Substitutions in a minibinder against a replication protein

The target was a replication protein from the Terrabacteria group, possibly a single domain of it.

Target sequence: MNNRDYISSIITQFSGRNNIIPIPVIYLEITEDYPSAALLNQMIYWSDKTSRKDGYFYKTYNEWFEELHLTEYQVRRATKKLNSLGFVETALKKANGAPTLHYKVDTTQVSEWILKKLKNGNLTNLRMETEETQESLTEITTEITTENNISASKNAQDSQLINEFNEWYELYNKKKDRKAAFTKFKTARKKHTFEVIMKGTKEYLKTITNKQYQKYPKTFLHNESYLEDYSDSYVNAEPLTGNIFDELRNEYK

Starting binder sequence: QSFNFSPEEMDIAQALIEMIRRVEANERSGRRREDSDEDARPLREAMQAFRDQFGEEAMMMLMMMAQ

Backbone model:
């Protein structure tokens, strides 16, 4: 028995079938981060197991550690990265009566990204051997962002969507995670008109007295906060600032 | 001045308030196996997610309601 077989037999005897954390190489290429790639793969697995109609599943950080050996910090950081790529959304929802962090994977976005990467990889490999000096490698992000060069018919539709997003993003005036916000904006536009989104956004912005407390653009769009009724939510309460947040922070140090 | 939670936000907020009160009661009763953080960790995780999703104003209102 060679060293590999001997050690593997020990691992199998005590760890069982799930003693390996698989990481598809394509996810490493996309995320450029081992924790993010492992987390994405595992999240896709659980996305198929949920009975929820909204596609969300839940996991605690202890459960993530049991499955992936990732710490809470690693999971939070990886989740933010996956969210910025448009692959993962989070929401607080009840599980067995307790508010629990839930995750949803946009498998369409993941598959589209993979297919685009594989097609560009084939063309890029050919171009890289012949045209690498054109700084296409340094401009790969530009070439990968072929959404600027969409077909003429698609270009008109996508240009309108981009213009709408730019108008909304400027109105929102909290410039955080533009790429993730655009992804959420596209999702919102599939379900709601631009006018509905803009009107609700303007009503929300009337409630903001401190920009620090304004929701991130992706969070606002993800939660469909433009549909909420703010008519009773005029922000004029000074008691909502300061001390309560500090008290909470101290309590859980 | 009242902050108006949506029905979904209110349902989550009330469940969080119950968790906060349970954790605080446990701490007063001397249940403080802080090494595991078994009761406080789920609350901390949920509170962080609540802040990220609903914002600071909602968090401040939640803490006021939990008193």
């Amino acid at each position: 028995m060679n060293n590999r077989d001997y050690i593997s037999s020990i691992i199998t005897q005590f760890s069982g079938r799930n003693n390996i954390i698989p990481i598809p190489v394509i996810y490493l290429e996309i995320t450029e981060d081992y924790p993010s790639a492992a987390l994405l793969n595992q999240m896709i697995y659980w996305s198929d197991k949920t009975s929820r109609k909204d596609g969300y599943f839940y996991k605690t950080y202890n459960e993530w550690f049991e499955e992936l050996h990732l710490t809470e910090y690693q999971v939070r950081r990886a989740t933010k990265k996956l969210n910025s790529l448009g692959f993962v959304e989070t929401a607080l929802k009840k599980a067995n009566g307790a508010p629990t962090l839930h995750y949803k994977v946009d498998t369409t976005q993941v598959s589209e990204w993979i297919l685009k990467k594989l097609k560009n990889g084939n063309l890029t490999n050919l171009r890289m051997e012949t045209e690498e000096t054109q700084e296409s490698l340094t401009e790969i992000t530009t070439e990968i962002t072929t959404e600027n060069n969409i077909s003429a018919s698609k270009n008109a539709q996508d240009s309108q969507l981009i213009n709408e997003f730019n108008e909304w993003y400027e109105l929102y005036n909290k410039k955080k995670d533009r790429k993730a916000a655009f992804t959420k904006f596209k999702t919102a536009r599939k379900k709601h008109t631009f006018e509905v989104i803009m009107k609700g956004t303007k009503e929300y912005l009337k409630t903001i007295t401190n920009k620090q407390y304004q929701k991130y653009p992706k969070t606002f769009l993800h939660n469909e906060s433009y549909l909420e009724d703010y008519s009773d939510s005029y922000v004029n309460a000074e008691p909502l600032t300061g001390n309560i947040f500090d008290e909470l922070r101290n309590e859980y140090k | 001045q009242s902050f108006n939670f949506s029905p979904e936000e209110m349902d989550i907020a009330q469940a969080l308030i119950e968790m906060i009160r349970r954790v605080e009661a446990n701490e007063r009763s001397g249940r403080r196996r802080e090494d595991s953080d078994e009761d406080a960790r789920p609350l901390r995780e949920a509170m962080q997610a609540f802040r990220d999703q609903f914002g600071e104003e909602a968090m401040m209102m939640l803490m006021m309601m939990a008193q």

All structures and outcomes here were computed, and none was measured in an experiment.

Trial 1. With Glu9His, Asp11Ser and Gln53Asp, the binder's predicted interaction lost much of its strength against the starting design, which remained the parent sequence. Binder Asp11 had formed a salt bridge with target Lys94, and binder Gln53 had rested against target Ala91 while hydrogen bonding to the Leu92 backbone. Glu9 had no stable contact. The variant could not be placed reliably on the target. Serine lacks the charge for that bridge and aspartate has no side-chain hydrogen bond donor, so either loss may have mattered.

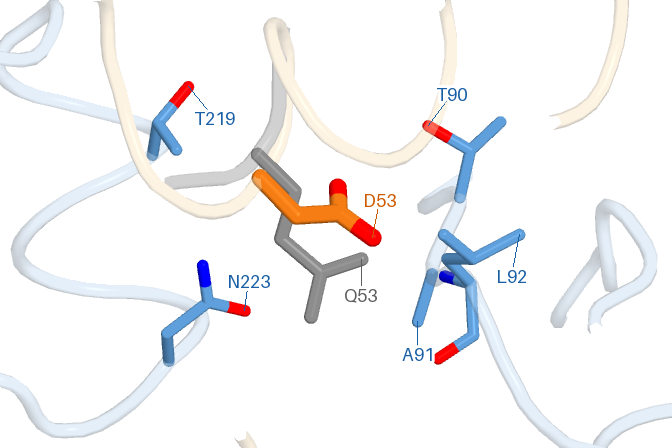
Gln53Asp laid onto the earlier pose near target Ala91 and Leu92, with the old side chain gray, the new one orange and target residues blue. Dashes in these pictures mark polar contacts in a single prediction; the description keeps to bonds found in a majority of the models.

Trial 2. Given Gln53Arg, Glu57Gln and Met61Gln, the variant was expected to fall far short of the parent sequence in binding. No dependable pose emerged. Of the three binder positions, only 53 had been in steady contact, at target Ala91 and Leu92. A long, charged arginine may have suited that spot poorly, although the two helix 3 substitutions could also have contributed.

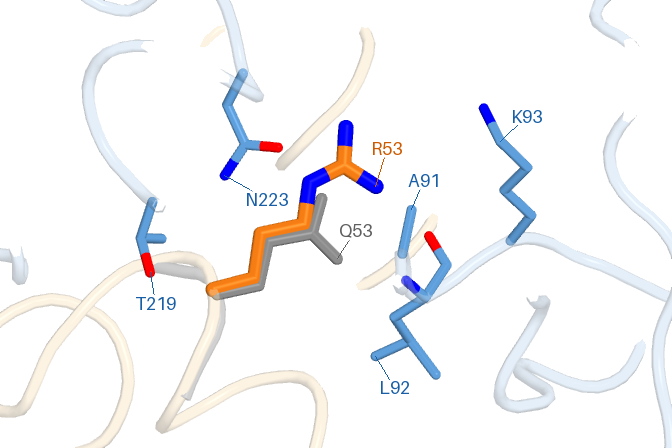
Gln53Arg laid onto the earlier pose near target Ala91, Leu92 and Lys93.

Trial 3. For Leu43Ile, Arg44Gln and Glu56Asp, the computed binding was much weaker, so the starting design was again retained. Binder Arg44 had made a salt bridge with target Glu72, whereas Leu43 and Glu56 had no lasting contacts. The variant's placement was uncertain. Losing the charge pair is one plausible cause, and another is that isoleucine and aspartate favor helices less than the residues they replaced.

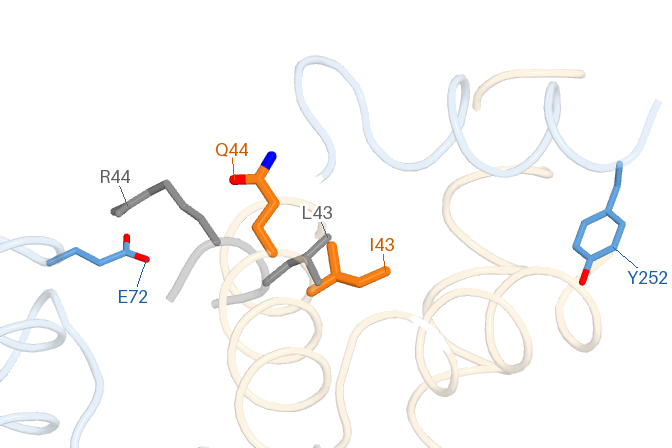
Arg44Gln and Leu43Ile with target Glu72 and Tyr252.

Trial 4. The modelled interaction of the Ile12Val, Glu24Arg and Ala46Ser variant gained strength, and it became the parent sequence. Binder Val12 kept the isoleucine's packing against target Leu92 and Lys93 but no longer reached Pro99. Ser46 lay against target Pro99, as the alanine had, and its hydroxyl added a hydrogen bond to that residue's backbone. Arg24 met target Phe245, where the glutamate had made no steady contact. The binder also adopted a different pose, so no single substitution could be credited.

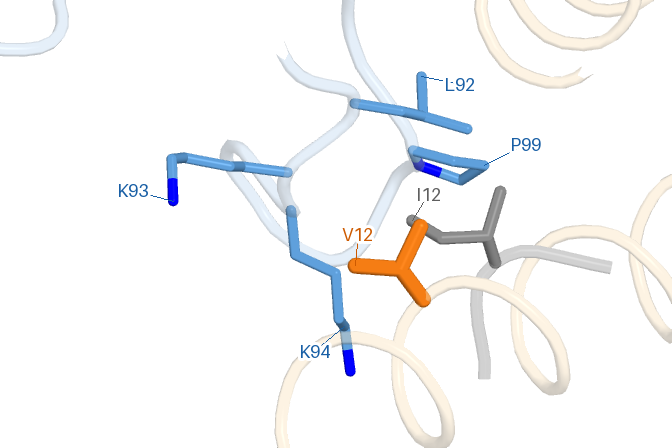
Ile12Val with target Leu92, Lys93, Lys94 and Pro99.

Trial 5. Given Met19Gln, the variant was expected to bind less well than the parent sequence and was dropped. Binder Met19 had packed against target Pro99, but the glutamine only grazed it, and the pose changed. The two side chains are similar in length, which suggests that the proline ring favored a nonpolar neighbor over an amide.

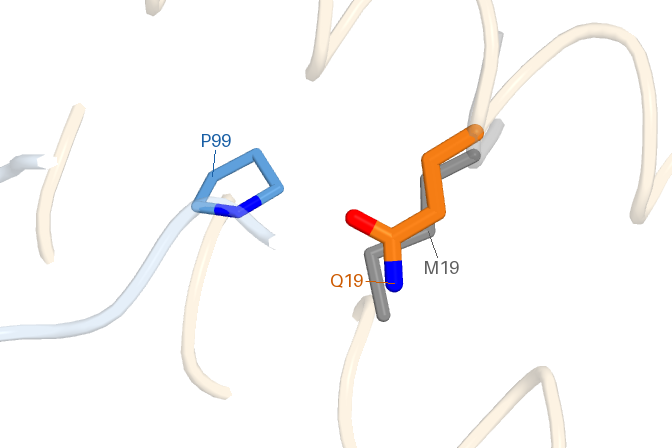
Met19Gln with target Pro99.

Trial 6. Tighter binding was computed for Ala40Met, Pro42Arg and Asp52Glu, and all three were carried forward. Binder Glu52 preserved the aspartate's salt bridge with target Arg76. One carbon longer, it also hydrogen bonded to target Gln212 and packed against Gln212 and Tyr213. At two previously unengaged positions, Arg42 reached target Thr60 and Met40 brushed target Leu248. Removing a proline may also have steadied helix 2. As the pose shifted, binder Asn4 gained target Asn223 and binder Arg51 gained target Tyr213, while binder Ala15, Gln48 and Ala49 lost packing contacts.

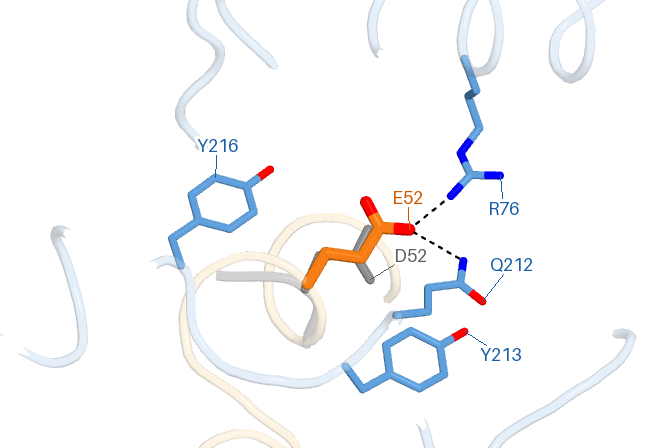
Asp52Glu, with the old binder laid onto the new pose, near target Arg76, Gln212 and Tyr213.

Trial 7. The Ser36Phe variant's predicted interaction was stronger than that of the parent sequence, which it replaced. The serine had made no regular contact, whereas the phenylalanine packed against target Tyr252. Binder Glu27 came to rest on the same tyrosine. The aromatic ring probably helped by covering nonpolar surface that a small hydroxyl side chain could not reach.

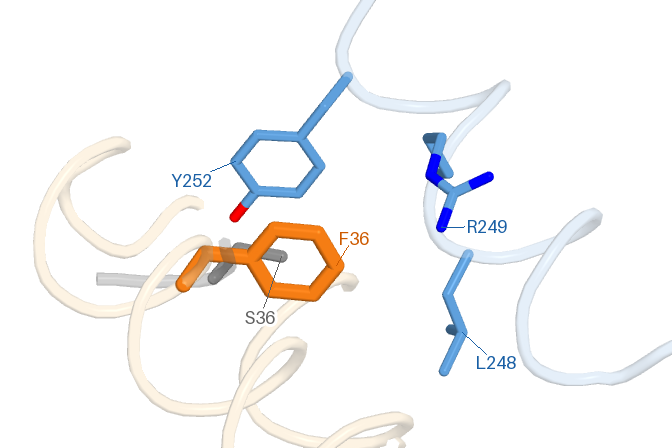
Ser36Phe with target Leu248, Arg249 and Tyr252.

Trial 8. Given Gly30Gln, the variant was expected to bind far less well, and the glycine stayed. Binder Gly30 sat in the loop between helices 1 and 2 with no steady target contact, yet the variant had no trustworthy pose. The contacts did not explain this. Glycine can adopt backbone angles that are costly for other residues, and the turn may have needed them.

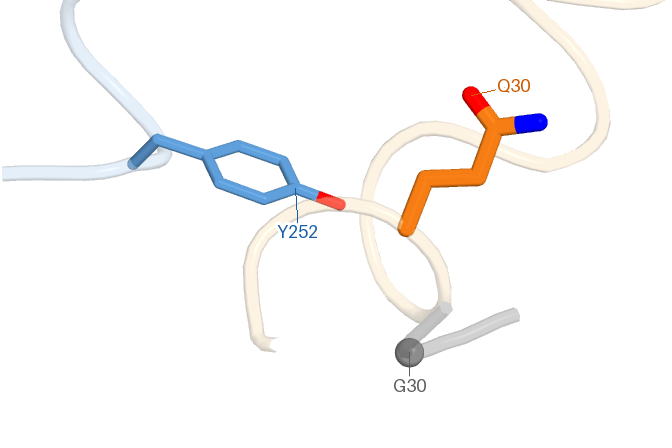
Gly30Gln laid onto the earlier pose near target Tyr252.

Trial 9. Computed binding for Arg32Asp, Gln48Met and Gln53Phe was much weaker, and none was kept. In the parent sequence, binder Gln53 hydrogen bonded to the target Leu92 backbone, packed against target Tyr216 and shared a backbone-to-backbone hydrogen bond with it. In the variant's different pose, Phe53 lost those bonds and lay against target Thr90, Ala91, Leu92 and Leu101. Binder residue 48 went from light contact around target Arg76 to packing on Tyr252, and the formerly unengaged residue 32 formed a salt bridge with target Lys215. These new contacts apparently did not make up for the lost arrangement.

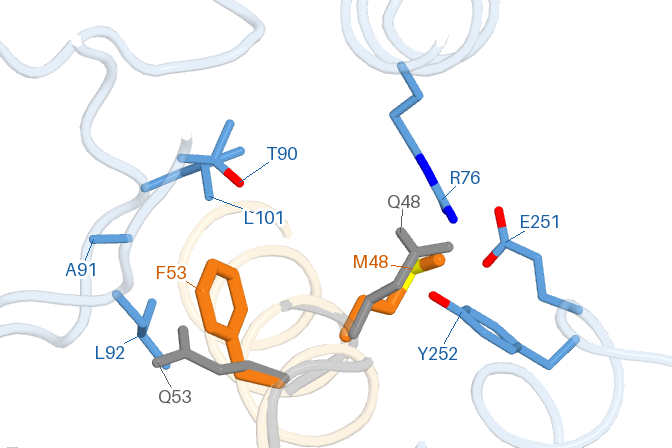
Gln53Phe and Gln48Met, with the old binder laid onto the new pose, near target Arg76, Ala91, Leu92, Leu101 and Tyr252.

Trial 10. The modelled interaction of the Met63Glu variant lost a great deal of strength, leaving the parent sequence unchanged. Binder Met63, in helix 3, had packed against target Ile244. The glutamate instead met target Phe245 and formed a salt bridge with Arg249, with the binder in a different pose. A carboxylate is costly to bury against nonpolar side chains, which may explain why it did not hold the methionine's place.

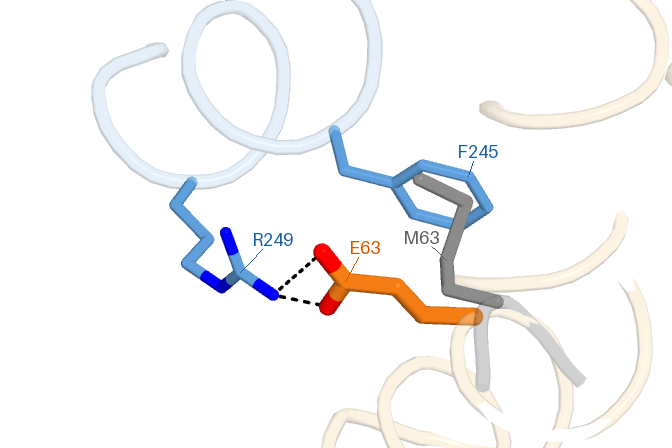
Met63Glu, with the old binder laid onto the new pose, near target Phe245 and Arg249.

Trial 11. Given Glu27Ala, the variant was expected to surpass the parent sequence in binding, and it took over that role. Binder Ala27 still packed against target Tyr252 and added a backbone-to-backbone hydrogen bond with Lys253. Nearby, binder Arg24 and Arg28 both gained packing against target Glu251, and Arg28 formed a salt bridge with it. Removing a negative charge, along with some bulk, probably let the end of helix 1 settle against this acidic part of the target.

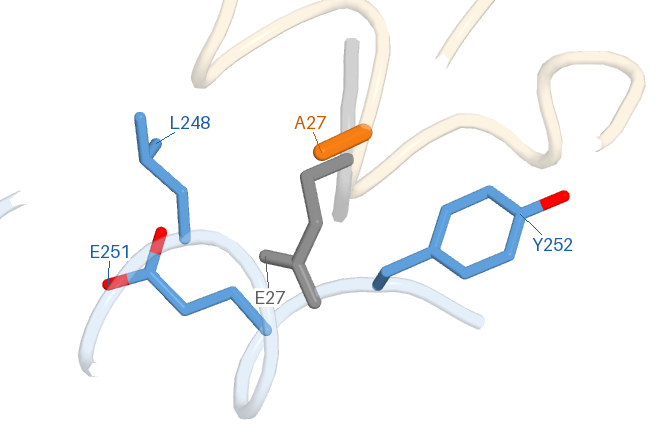
Glu27Ala with target Leu248, Glu251 and Tyr252.

Trial 12. Weaker binding was computed for Val12Leu, Phe54Ile and Glu56Ala, so they were discarded. Binder Leu12 touched the same target residues as the valine, Leu92 and Lys93. Ile54 gave up the phenylalanine's packing on target Thr219 and only skimmed Leu92. Ala56 lost everything the glutamate had provided: packing on target Tyr213 and Val235 and a hydrogen bond to the Ala237 backbone. Contacts elsewhere were both gained and lost. The smaller side chains at 54 and 56 are the likelier causes, though neither was tested alone.

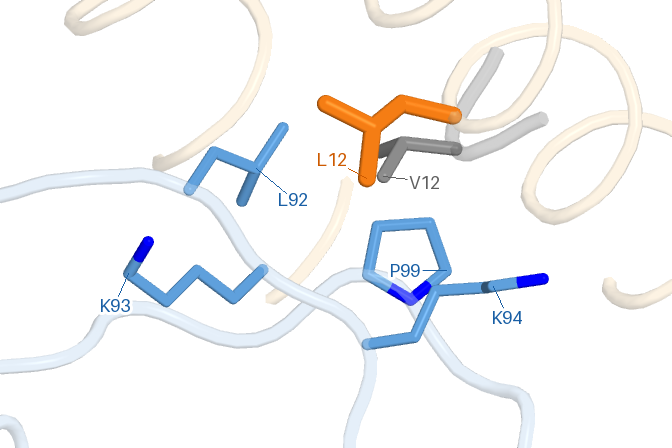
Val12Leu, with the old binder laid onto the new pose, near target Leu92, Lys93, Lys94 and Pro99.

Trial 13. The predicted interaction of the Glu8Trp, Arg44Lys and Gln53Ile variant was far weaker than that of the parent sequence, which was retained. Binder Glu8 had formed salt bridges with target Arg52 and Lys93, despite lying near Asp54, and the tryptophan found no steady partner. Lys44 stayed against target Phe245 but lost the arginine's bridge to Glu72. Ile53 packed on target Ala91 and Leu92 without the glutamine's hydrogen bonds or its contact with Tyr216. The pose shifted, and the loss of polar anchors at three sites may have added up.

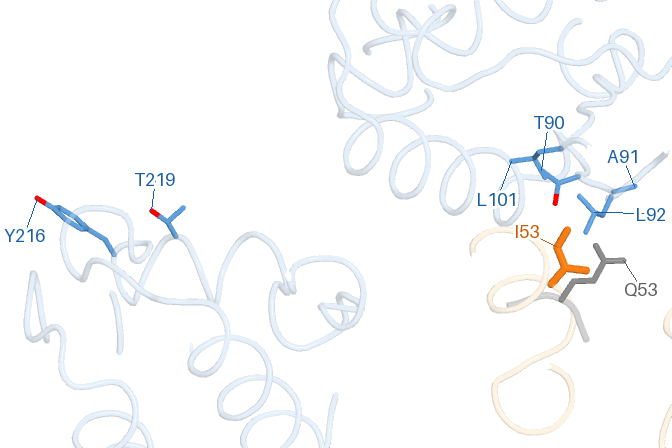
Gln53Ile with target Ala91, Leu92, Tyr216 and Thr219.

Trial 14. Given Gln48Arg, the variant was expected to fall short of the parent sequence in binding and was set aside. Binder Gln48 had hydrogen bonded to target Arg76. The arginine gained a salt bridge with target Glu72, but it also placed its positive charge against Arg76. Binder Ile20, Met47 and Arg51 lost packing on target Ile244, Thr241 and Glu238, respectively. Repulsion and lost packing seem to have outweighed the new bridge.

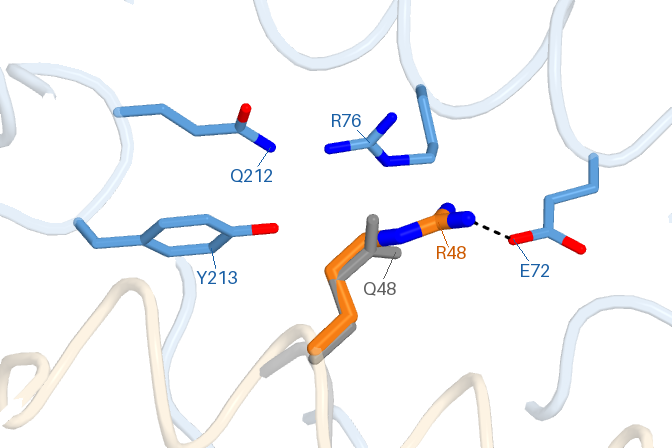
Gln48Arg with target Glu72, Arg76, Gln212 and Tyr213.

Trial 15. Computed binding for Phe50Ser was weaker, so the phenylalanine was kept. Binder Phe50 had packed against target Leu92, while the serine made only glancing contact with Leu92 and Pro99. Binder Met19 also lost its contact with Pro99. Hydrogen bonds appeared between the binder's N-terminal region and target His222 and Thr219, but they evidently did not compensate. The site probably needed the ring's nonpolar bulk.

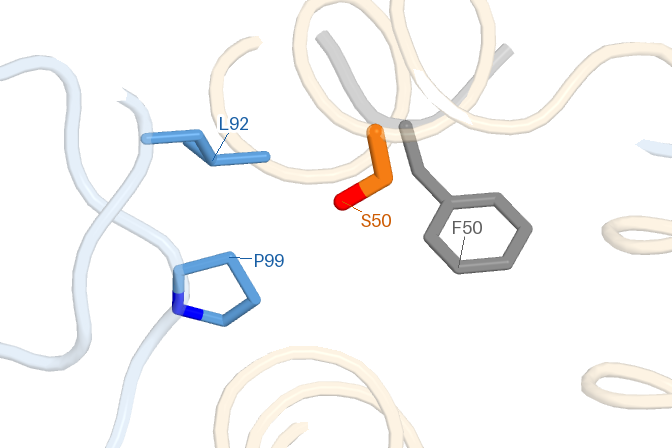
Phe50Ser with target Leu92 and Pro99.

Trial 16. With Glu9Asn, Ala15Val and Met19Glu, the modelled interaction lost much of its strength, and the parent sequence stood. Binder Glu9 had lightly touched target His222 and Asn223, Ala15 had packed on target Lys94, and Met19 on target Pro99. No reliable pose was found for the variant. A charge beside the proline would fit the preference inferred in trial 5, but valine could also have crowded the alanine's site.

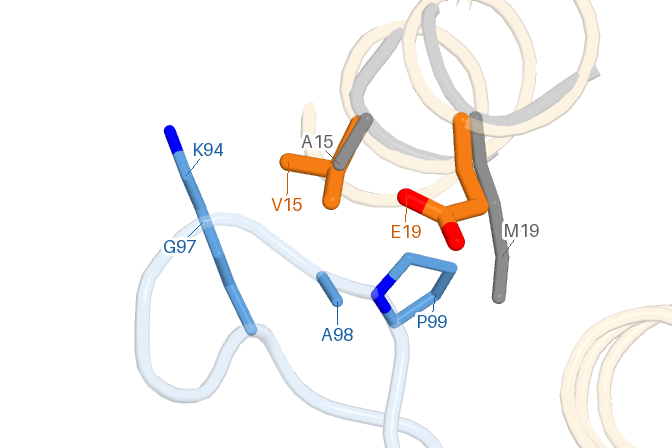
Ala15Val and Met19Glu laid onto the earlier pose near target Lys94, Gly97, Ala98 and Pro99.

The best design overall came from trial 11 and carried Ile12Val, Glu24Arg, Glu27Ala, Ser36Phe, Ala40Met, Pro42Arg, Ala46Ser and Asp52Glu. It was predicted to bind far better than the starting design, with a confidently modelled interface.

Final binder sequence: QSFNFSPEEMDVAQALIEMIRRVRANARSGRRREDFDEDMRRLRESMQAFREQFGEEAMMMLMMMAQ

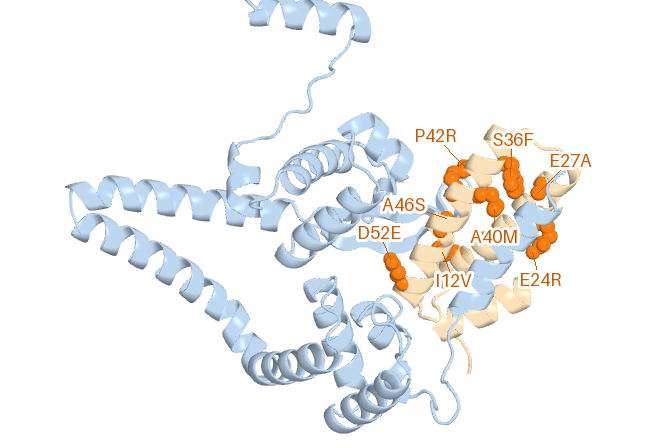
The whole final complex, with the target pale blue, the binder pale orange and the side chains that differ from the start as orange spheres.

The predictions favored a binder that covered two nonpolar areas of this target. Around target Leu92 and Pro99, that meant a bulky hydrophobic residue at binder position 50 and methionine at 19, supported by Val12, Leu16 and a backbone hydrogen bond from Ser46. Along the target's C-terminal stretch from Leu240 to Tyr252, it meant an aromatic ring at binder position 36 and methionine at 63, alongside Ile20, Met40 and Met47. A small, uncharged residue was preferred at 27, with the neighboring Arg24 and Arg28 pairing with target Glu251.

The favored polar contacts were matched to their partners. Binder Glu8 and Asp11 faced target Arg52, Lys93 and Lys94, binder Arg44 faced target Glu72, and binder Gln48 and Glu52 faced target Arg76. Binder Gln53 and Glu56 hydrogen bonded to the target backbone. Every variant that replaced Gln53 fared far worse, though each carried other substitutions too.

The predictions disfavored polar or charged replacements at binder positions 19, 50 and 63, a positive charge at 48, and glutamine in place of the loop's Gly30. They also gave no advantage to a new salt bridge when it came at the cost of established packing or the existing pose.